# Substitutions at the interface of a minibinder and a serine protease

The starting design is an 87-residue minibinder that lays its first strand alongside a strand of its target, a serine protease from the Rhizobium/Agrobacterium group. Every structure and every reported effect on binding is a computational prediction, not an experimental measurement.

Target sequence: MTVKLTKSALAVERIDPPMLKFTDPQEPTIAARCIRPLCFAAPGDEYYGLDGFELTLQDGTVARRYQFGLQGTAVLFQYRGRHFAVFTRHQIATISGETVTAFKDRMDYLVVLMDDGTDSTSIPFNTYLFSPEANEDESDYVIGMVEYEMLPAYSREQFFPVERRLTGRAGDLALASGLPSHLQRMVMENGGMRIHPICKSGDLASRNIFGVLRYPEDAQPLDGMSGGAVFVTRLASDGHSFEIFLDGIIQRGGGGYVRYLGLETILNRIDGHLAERNSRFR

Starting binder: MKAEKLVDIALKNGGNLFLMFMLPNGKILHSFGISSDSSPEEQEKVRRKFDKAMDELERLAANEENKEKVREKLKETREVIDAIFSL

This is the structural model for those sequences.
């Protein structure tokens, strides 16, 4: 059975934004396209003691050698015509041999690895947004803003379109997907790494500022699911296909449950940032 | 050479090290996952892939002087790979 996707796109000229639709709400590969490896990519010379590698190409550009460490999962989405990645604060707080304070000056070393099966690219962030909240759980996210011009053409479809403010509810069918670091192989198959997503499906037990997904417990550990996504699925009005929307980011999981931060907290932070920028130019 | 530091990073990443050769725009020319728990067969595949990548990277060099420097640095990188496989 082929999953039928209706692209949820907002164009200036459109009356109604379409929603993504699926014929099978348990089809994780479609939703998981926006789930990518988050990596710390440091130049080898500065951190690892190797002298610099500089390959000068015919056009004068210089290729360099980098060492990458896996930092779990990031969720890619687009909202209000802009591109974002979101992940948990706690997954980036520990870098081998460095303090969090020292790491803040080097946040531009975080990248998301992208590929289309034949080509690979790392995508950096130009701006980070942090929570203003004091609550440790409500503030456990980081938003990275991505420059559209840095995106290879194939990667634009990997950003989940957030066109409407939709919120899950208790009883909704839901899907959690993440890339725990300990399950990702470093085997280079297409110029990148082989990723191994973990997907769990079930229903929402509760949904306030946080959501709780209930799934049939198995022996598979979910350590490292942080920064993954929870999607809610609903039967479309045609009675035959399912609509899917991004409901939040995973903070912890295991024991038959996944706890996540609702996406509205993240979207509110983005709205606040955009409003601040506009007021500063008056 | 500070191969020991790269080995320490690999140990903290579960015996794994990713090496990438990238352009300034983030495009990856070659990448390598090096794991200390690799089988001898997997290790040989990585070595063969790296050796082919060395040839390719040398060919991309704009001039003979850069090619020689690149060759030296790739040999150093190969030493790191072999060190991780020896863990």
């Amino acid at each position: 059975m082929t999953v039928k996707l209706t692209k949820s796109a907002l164009a200036v000229e459109r009356i109604d934004p379409p929603m993504l639709k699926f014929t099978d709400p348990q089809e994780p590969t479609i939703a998981a396209r926006c789930i990518r490896p988050l990596c710390f990519a440091a130049p080898g010379d500065e951190y690892y003691g190797l002298d610099g590698f500089e390959l000068t190409l015919q056009d004068g550009t210089v290729a360099r050698r980098y060492q990458f460490g896996l930092q779990g999962t990031a969720v890619l989405f687009q909202y209000r015509g802009r591109h974002f990645a979101v992940f948990t604060r706690h997954q980036i707080a520990t870098i081998s041999g460095e303090t969090v304070t020292a790491f803040k000056d080097r946040m531009d070393y975080l990248v998301v690895l992208m590929d289309d099966g034949t080509d690979s690219t790392s995508i950096p962030f130009n701006t980070y947004l942090f929570s203003p909240e004091a609550n440790e759980d409500e503030s456990d996210y980081v938003i990275g803003m991505v420059e559209y011009e840095m995106l290879p053409a194939y990667s634009r479809e990997q950003f989940f379109p957030v066109e409407r403010r939709l919120t899950g509810r208790a009883g909704d069918l839901a899907l959690a997907s993440g890339l725990p670091s300990h399950l990702q192989r470093m085997v280079m198959e297409n110029g990148g790494m082989r990723i191994h997503p973990i997907c769990k499906s079930g229903d929402l037990a509760s949904r306030n500022i946080f959501g709780v997904l209930r799934y049939p417990e198995d022996a598979q550990p979910l350590d490292g699911m942080s920064g993954g996504a929870v999607f809610v699925t609903r039967l479309a009005s045609d009675g035959h296909s399912f609509e899917i929307f991004l409901d939040g980011i995973i903070q912890r999981g295991g024991g038959g449950y996944v706890r996540y931060l609702g996406l509205e907290t993240i979207l509110n932070r983005i709205d606040g940032h955009l409003a601040e920028r506009n007021s500063r130019f008056r | 050479m500070k191969a020991e530091k790269l080995v320490d990073i690999a140990l903290k990443n579960g015996g794994n090290l990713f090496l990438m050769f990238m352009l300034p725009n983030g495009k990856i020319l070659h990448s390598f996952g090096i794991s200390s728990d690799s089988s001898p067969e997997e290790q040989e595949k990585v070595r063969r892939k790296f050796d082919k990548a060395m040839d390719e990277l040398e060919r991309l060099a704009a001039n003979e002087e850069n090619k020689e420097k690149v060759r030296e640095k790739l040999k150093e990188t190969r030493e790191v790979i072999d060190a991780i496989f020896s863990l």

Binder Phe18, Met20 and Met22 form backbone hydrogen bonds with target Phe68, Tyr66 and Arg64, respectively. The binder's second and third helices and their connecting loop cover target Phe53 through Gln58. Each mutant is made from, and compared with, the parent sequence, meaning the best design so far.

## The third helix and the paired strand

The first mutant changes serine 38 to asparagine and asparagine 66 to glutamate. Ser38 is a loop residue with no lasting target contact, while Asn66, in the third helix, hydrogen-bonds to the backbone of target Glu54 and Thr56. The pair ranks worse and is dropped. It cannot be placed reliably on the target, so contacts offer no explanation.

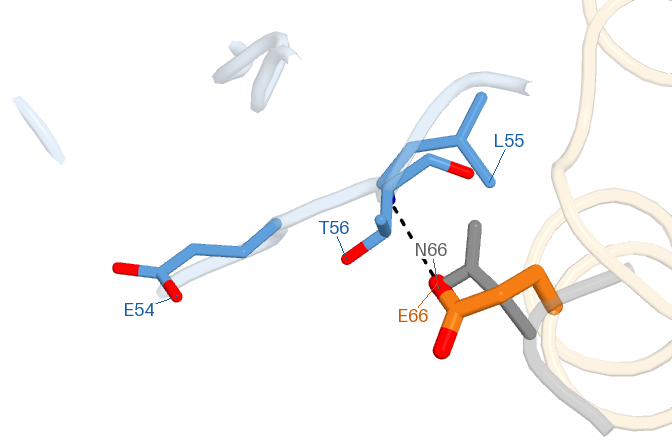
Asparagine 66 to glutamate beside target Glu54, Leu55 and Thr56, with the old side chain gray, the new one orange and target residues blue. The close-ups each come from a single predicted structure, whose polar contacts are dashed; some don't hold up in repeat predictions, and the text doesn't count them.

Next come asparagine 16 to aspartate and methionine 22 to alanine, both in the first strand. Asn16 has no steady partner, whereas Met22 rests against target Tyr66 and Phe68. This mutant underperforms in silico, and its placement is uncertain. Losing methionine's nonpolar bulk is a plausible cause, though the aspartate could also matter.

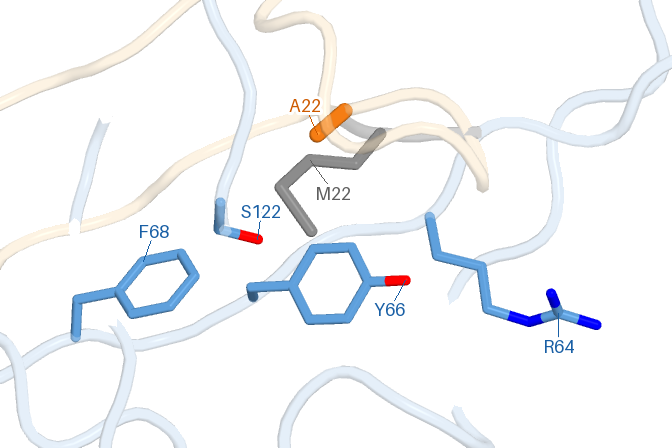
Methionine 22 to alanine among target Arg64, Tyr66, Phe68 and Ser122.

Proline 24 to leucine is paired with valine 70 to alanine. Pro24, in a loop, grazes target Val62, and Val70, in the third helix, sits against target Phe53 and Leu55. Predicted binding falls sharply, leaving the parent sequence unchanged. No dependable pose emerges, but alanine may cover that hydrophobic patch poorly.

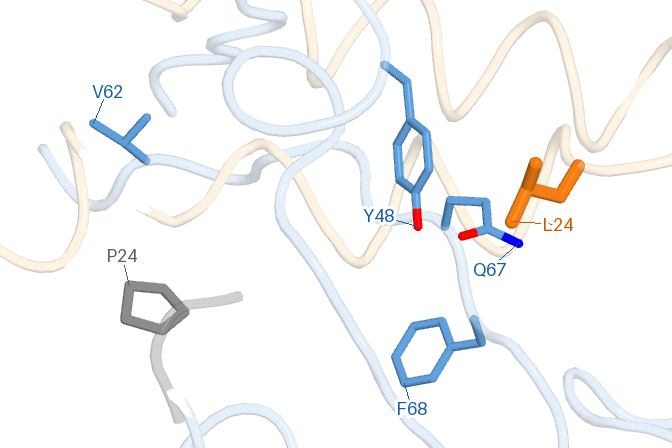
Proline 24 to leucine, overlaid on the earlier design's pose, with target Tyr48, Val62, Gln67 and Phe68.

Another mutant takes phenylalanine 18 to tyrosine and proline 24 to glutamate. Phe18 contacts target Phe68, Leu70, Met186 and Met193, while Pro24 has only its light touch on target Val62. This ranks better and becomes the parent sequence. Tyr18 keeps its backbone bond and packing with target Phe68, and Glu24 gains a backbone hydrogen bond with target Val62. Unlike proline, glutamate has a backbone NH and more freedom to extend the strand pairing, which may help, although neither substitution is isolated.

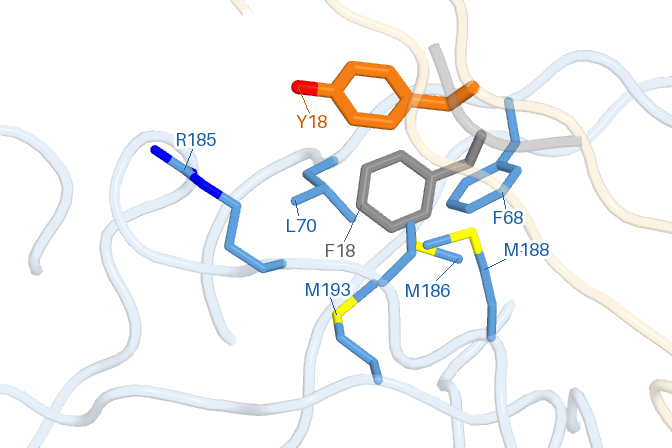
Phenylalanine 18 to tyrosine near target Phe68, Leu70, Met186 and Met193.

## The helical face

Leucine 11 to lysine comes with asparagine 66 to glutamate. Leu11, in the first helix, makes no regular contact, and Asn66 still bonds to the backbone of target Glu54 and Thr56. The mutant outperforms the parent sequence in silico, so both substitutions carry forward. Glu66 retains the bond to target Thr56, and Lys11 finds no partner. Elsewhere, binder Tyr18 and Arg59 gain hydrogen bonds to target Gln184 and Gln58, while binder Lys73 loses its salt bridge to target Asp51. Since Glu66 also appears in a losing mutant, its effect may depend on context.

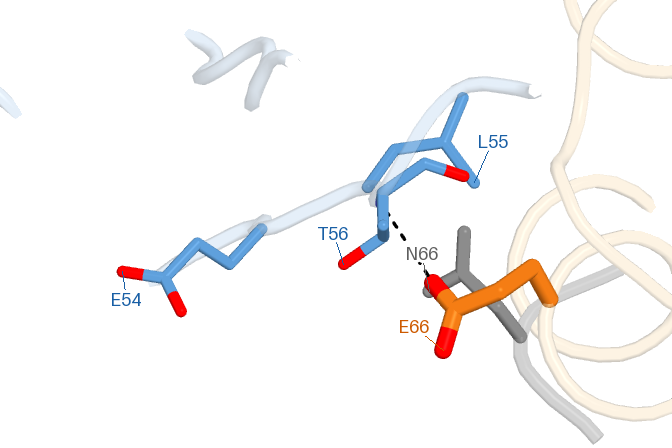
Asparagine 66 to glutamate alongside target Glu54, Leu55 and Thr56.

The next substitutions are lysine 49 to glutamine and lysine 73 to alanine. Lys49, in the second helix, hydrogen-bonds to the backbone of target Met188. Lys73, in the third, lies against target Phe53 and near target Arg65. Together they are predicted to boost binding, and both are kept. Gln49 only brushes target Val187 and Met188, while Ala73 still meets target Phe53. Relief of repulsion from target Arg65 is a reasonable guess at the benefit.

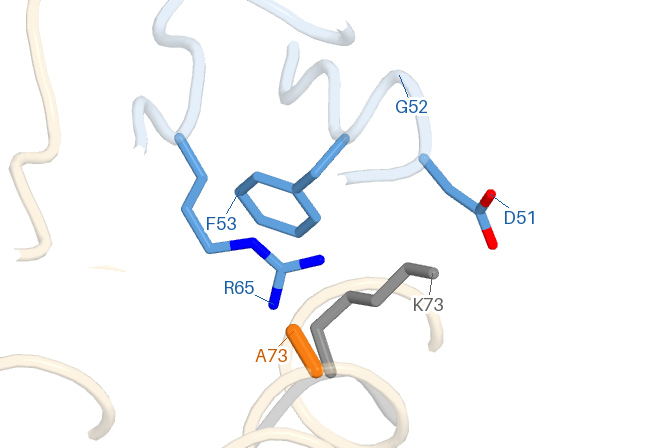
Lysine 73 to alanine near target Asp51, Phe53 and Arg65.

## Side chains along the binder's strands

Leucine 23 to phenylalanine is combined with phenylalanine 32 to methionine. Leu23 contacts target Ala63, and Phe32, in the second strand, skims target Arg185 and Met186. The result ranks far worse. Phe23 spreads across target Leu57, Thr61, Val62 and Ala63, while Met32 remains marginal. The ring may be too bulky beside the paired strands, despite touching more of the target.

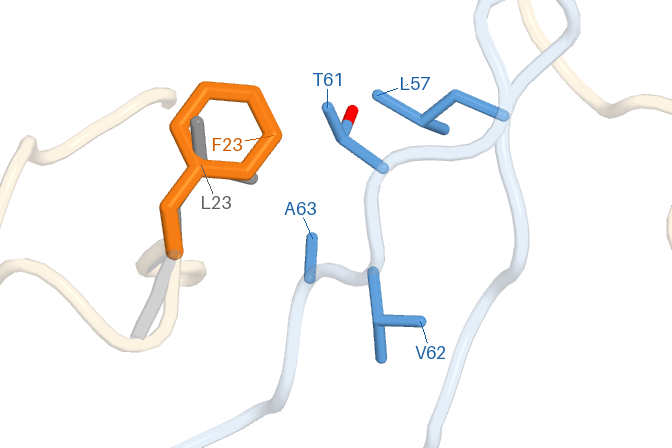
Leucine 23 to phenylalanine with target Leu57, Thr61, Val62 and Ala63.

Methionine 20 to tyrosine accompanies glutamate 66 to methionine. Met20 nestles against target Phe68 and Leu113, and Glu66 bonds to the backbone of target Thr56. Modelled binding is greatly diminished. Tyr20 additionally reaches target Met186, but binder Ile28, Ser31 and Gly33 lose contacts with the target loop spanning Arg185 to Met188. Met66 touches target Leu55 and Thr56 without a hydrogen bond. Either a ring displacing that loop or the missing bond could be responsible.

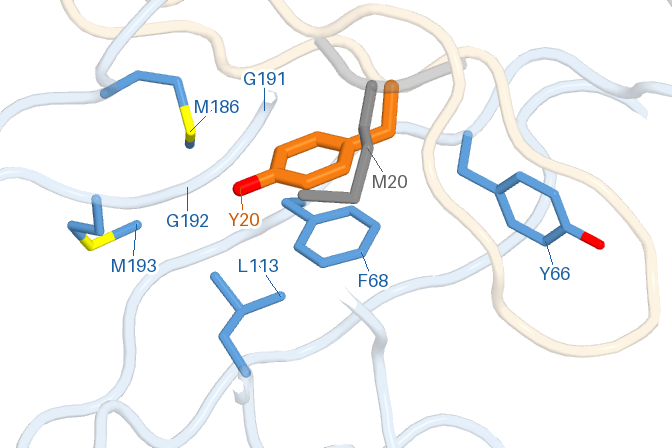
Methionine 20 to tyrosine among target Tyr66, Phe68, Leu113 and Met186.

A triple mutant changes tyrosine 18 to tryptophan, leucine 23 to phenylalanine and threonine 77 to glutamine. Tyr18 here touches target Phe68, Leu70 and Met186, Leu23 touches target Ala63, and Thr77, in the third helix, hydrogen-bonds to target Arg65. It underperforms badly in silico, so the parent sequence stays. Trp18 loses target Leu70, Gln77 scarcely reaches target Arg65, and Phe23 again extends to target Leu57 and Thr61. Phe23 is now common to two large losses, making it a suspect without proving the case.

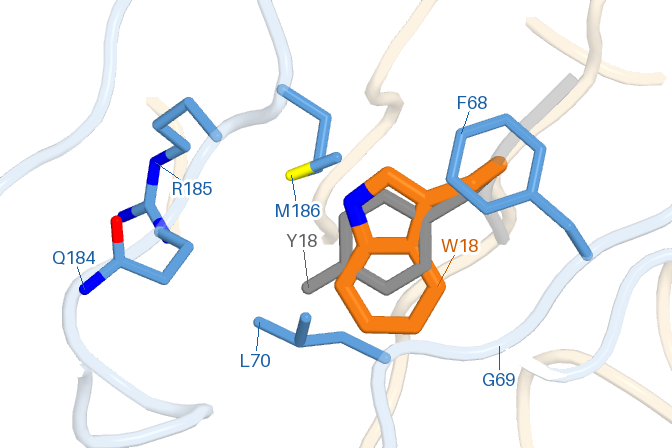
Tyrosine 18 to tryptophan near target Phe68, Leu70, Arg185 and Met186.

Serine 31 to alanine, threonine 77 to isoleucine and alanine 83 to glutamate arrive together. Ser31, in the second strand, bonds to the backbone of target Met186 and contacts target Met188 and Met193. Thr77 bonds to target Arg65, and Ala83, further along the third helix, has no steady partner. The mutant ranks better and is adopted. Ala31 rests on target Met188, Ile77 grazes target Arg65, and Glu83 stays uninvolved. Alanine may suit the methionine-rich surface, but the contacts do not really explain the gain: the old hydrogen bonds vanish, as does a salt bridge from binder Glu76 to target Arg65.

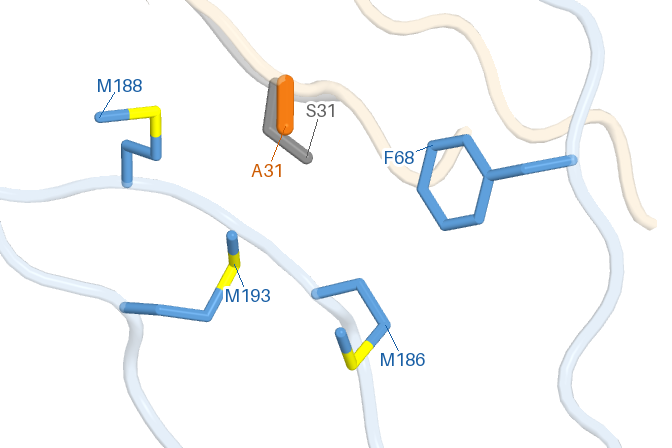
Serine 31 to alanine with target Phe68, Met186, Met188 and Met193.

## Around the target loop from Arg185 to Arg194

Serine 38 to asparagine is now paired with lysine 45 to glutamate. Ser38 lacks a stable contact, while Lys45, in the second helix, forms a salt bridge with target Glu189 near target Arg194. The ranking is essentially unchanged, and neither is kept. Asn38 brushes target Arg185, and Glu45 sits near the like-charged target Glu189, apparently exchanging one repulsion for another.

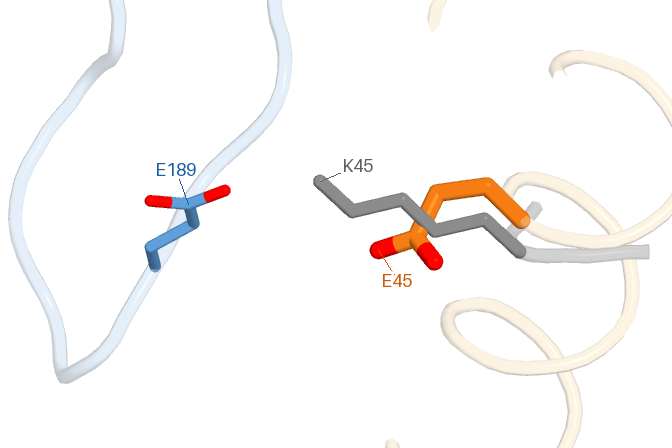
Lysine 45 to glutamate beside target Glu189.

The next mutant changes alanine 31 to aspartate, alanine 61 to leucine and lysine 69 to proline. Ala31 touches target Met188, the loop backbone at Ala61 bonds to target Gln58, and Lys69 bonds to the backbone of target Glu54. It ranks far worse and has no trustworthy pose. A charge among the target's methionines and a proline in the binder's third helix are both plausible liabilities.

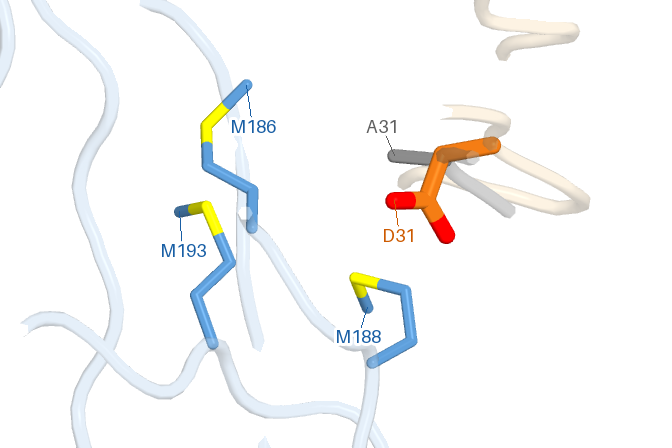
Alanine 31 to aspartate among target Met186, Met188 and Met193.

Lysine 45 to glutamate returns with leucine 74 to isoleucine. Lys45 lies near target Glu189 and Arg194, and Leu74, in the third helix, no longer has a regular contact. Predicted binding holds about level, so the parent sequence stands. Ile74 gains no partner, while Glu45 now bridges to target Arg194. With both charges nearby, this site seems to have little preference.

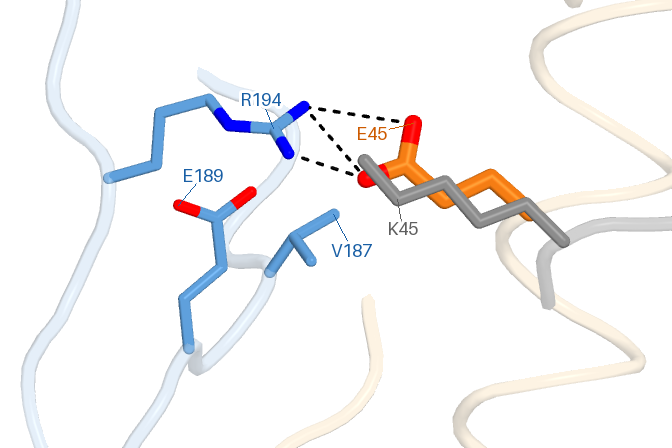
Lysine 45 to glutamate with target Val187, Glu189 and Arg194.

Serine 38 to asparagine and leucine 87 to methionine alter loop residues that lack steady contacts. This mutant performs comparably in silico and is set aside. Asn38 skims target Arg185, Met87 stays free, and binder Asp37 loses its salt bridge to that arginine, suggesting the bridge contributes little.

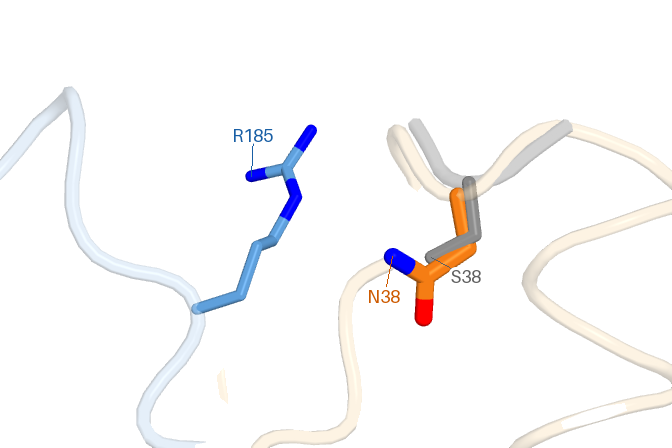
Serine 38 to asparagine beside target Arg185.

Tyrosine 18 to phenylalanine, glutamate 24 to lysine and alanine 31 to serine form another triple. Tyr18 contacts target Phe68 and Met186, Glu24 now only grazes target Val62, and Ala31 meets target Met188. The combination is predicted to diminish binding and is dropped. Phe18 adds target Leu70 and Arg185, and Ser31 regains its bond to target Met186. However, Lys24 approaches target Arg64, and binder Gly26 loses a hydrogen bond to target Ser122. Repulsion from that arginine may contribute, though the substitutions cannot be separated.

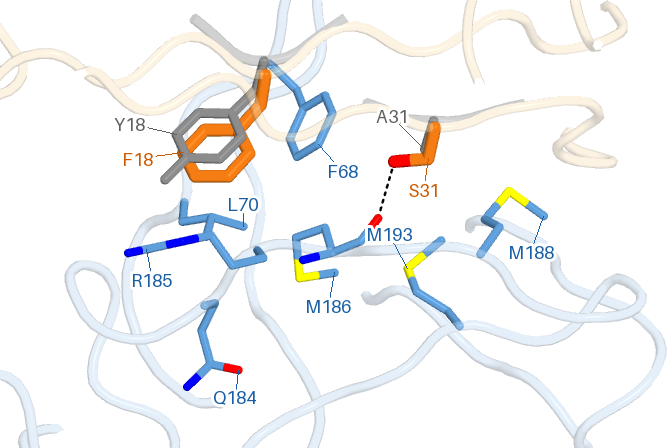
Tyrosine 18 to phenylalanine and alanine 31 to serine near target Phe68, Leu70, Arg185, Met186 and Met188.

Serine 38 to asparagine also appears with aspartate 55 to alanine, in the second helix. Neither original residue consistently touches the target. The mutant ranks about the same and is not retained. Asn38 lightly meets target Arg185 and Ala55 has no steady partner, so both positions appear peripheral.

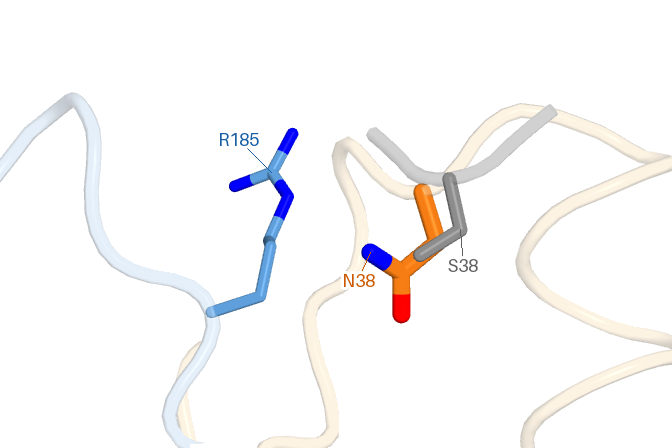
Serine 38 to asparagine with target Arg185.

## What this target wants from a binder

The best design ranks far better than the start and has a confidently predicted interface. It carries Lys11, Tyr18, Glu24, Ala31, Gln49, Glu66, Ala73, Ile77 and Glu83.

Final binder: MKAEKLVDIAKKNGGNLYLMFMLENGKILHAFGISSDSSPEEQEKVRRQFDKAMDELERLAANEEEKEKVREALKEIREVIDEIFSL

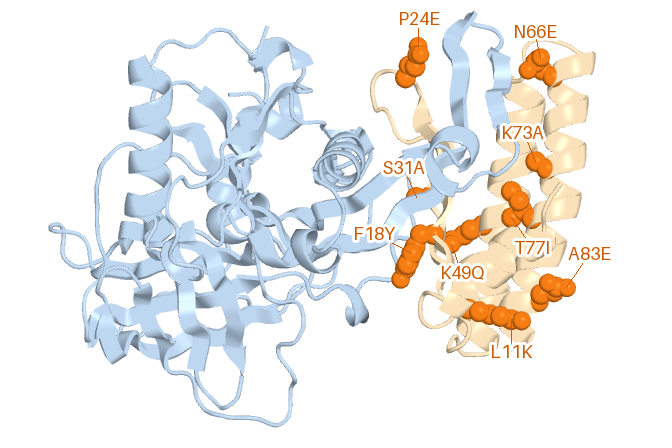
The final complex, with the target pale blue, the binder pale orange and side chains that differ from the start as orange spheres.

The predictions favor a binder strand paired with target Arg64, Tyr66 and Phe68, carrying tyrosine at 18, flexible nonpolar methionines at 20 and 22, leucine at 23 and glutamate just beyond at 24. On one flank, binder Gly26 to Ile28 engage target Asp119 to Ser122, and a small, uncharged residue at 31 meets target Met188. On the other, nonpolar binder Leu57, Val70 and Ala73 cover target Phe53 and Leu55, supported by hydrogen bonds to target Glu54, Thr56 and Gln58. Binder positions 38, 45, 55, 74 and 87 tolerate the substitutions tried.

Because substitutions always come in groups, individual preferences remain inferences. The predictions lean against larger rings at binder positions 18, 20 and 23, trimming 22 or 70 to alanine, aspartate at 31, proline in the third helix, and positive charge beside target Arg64 or Arg65.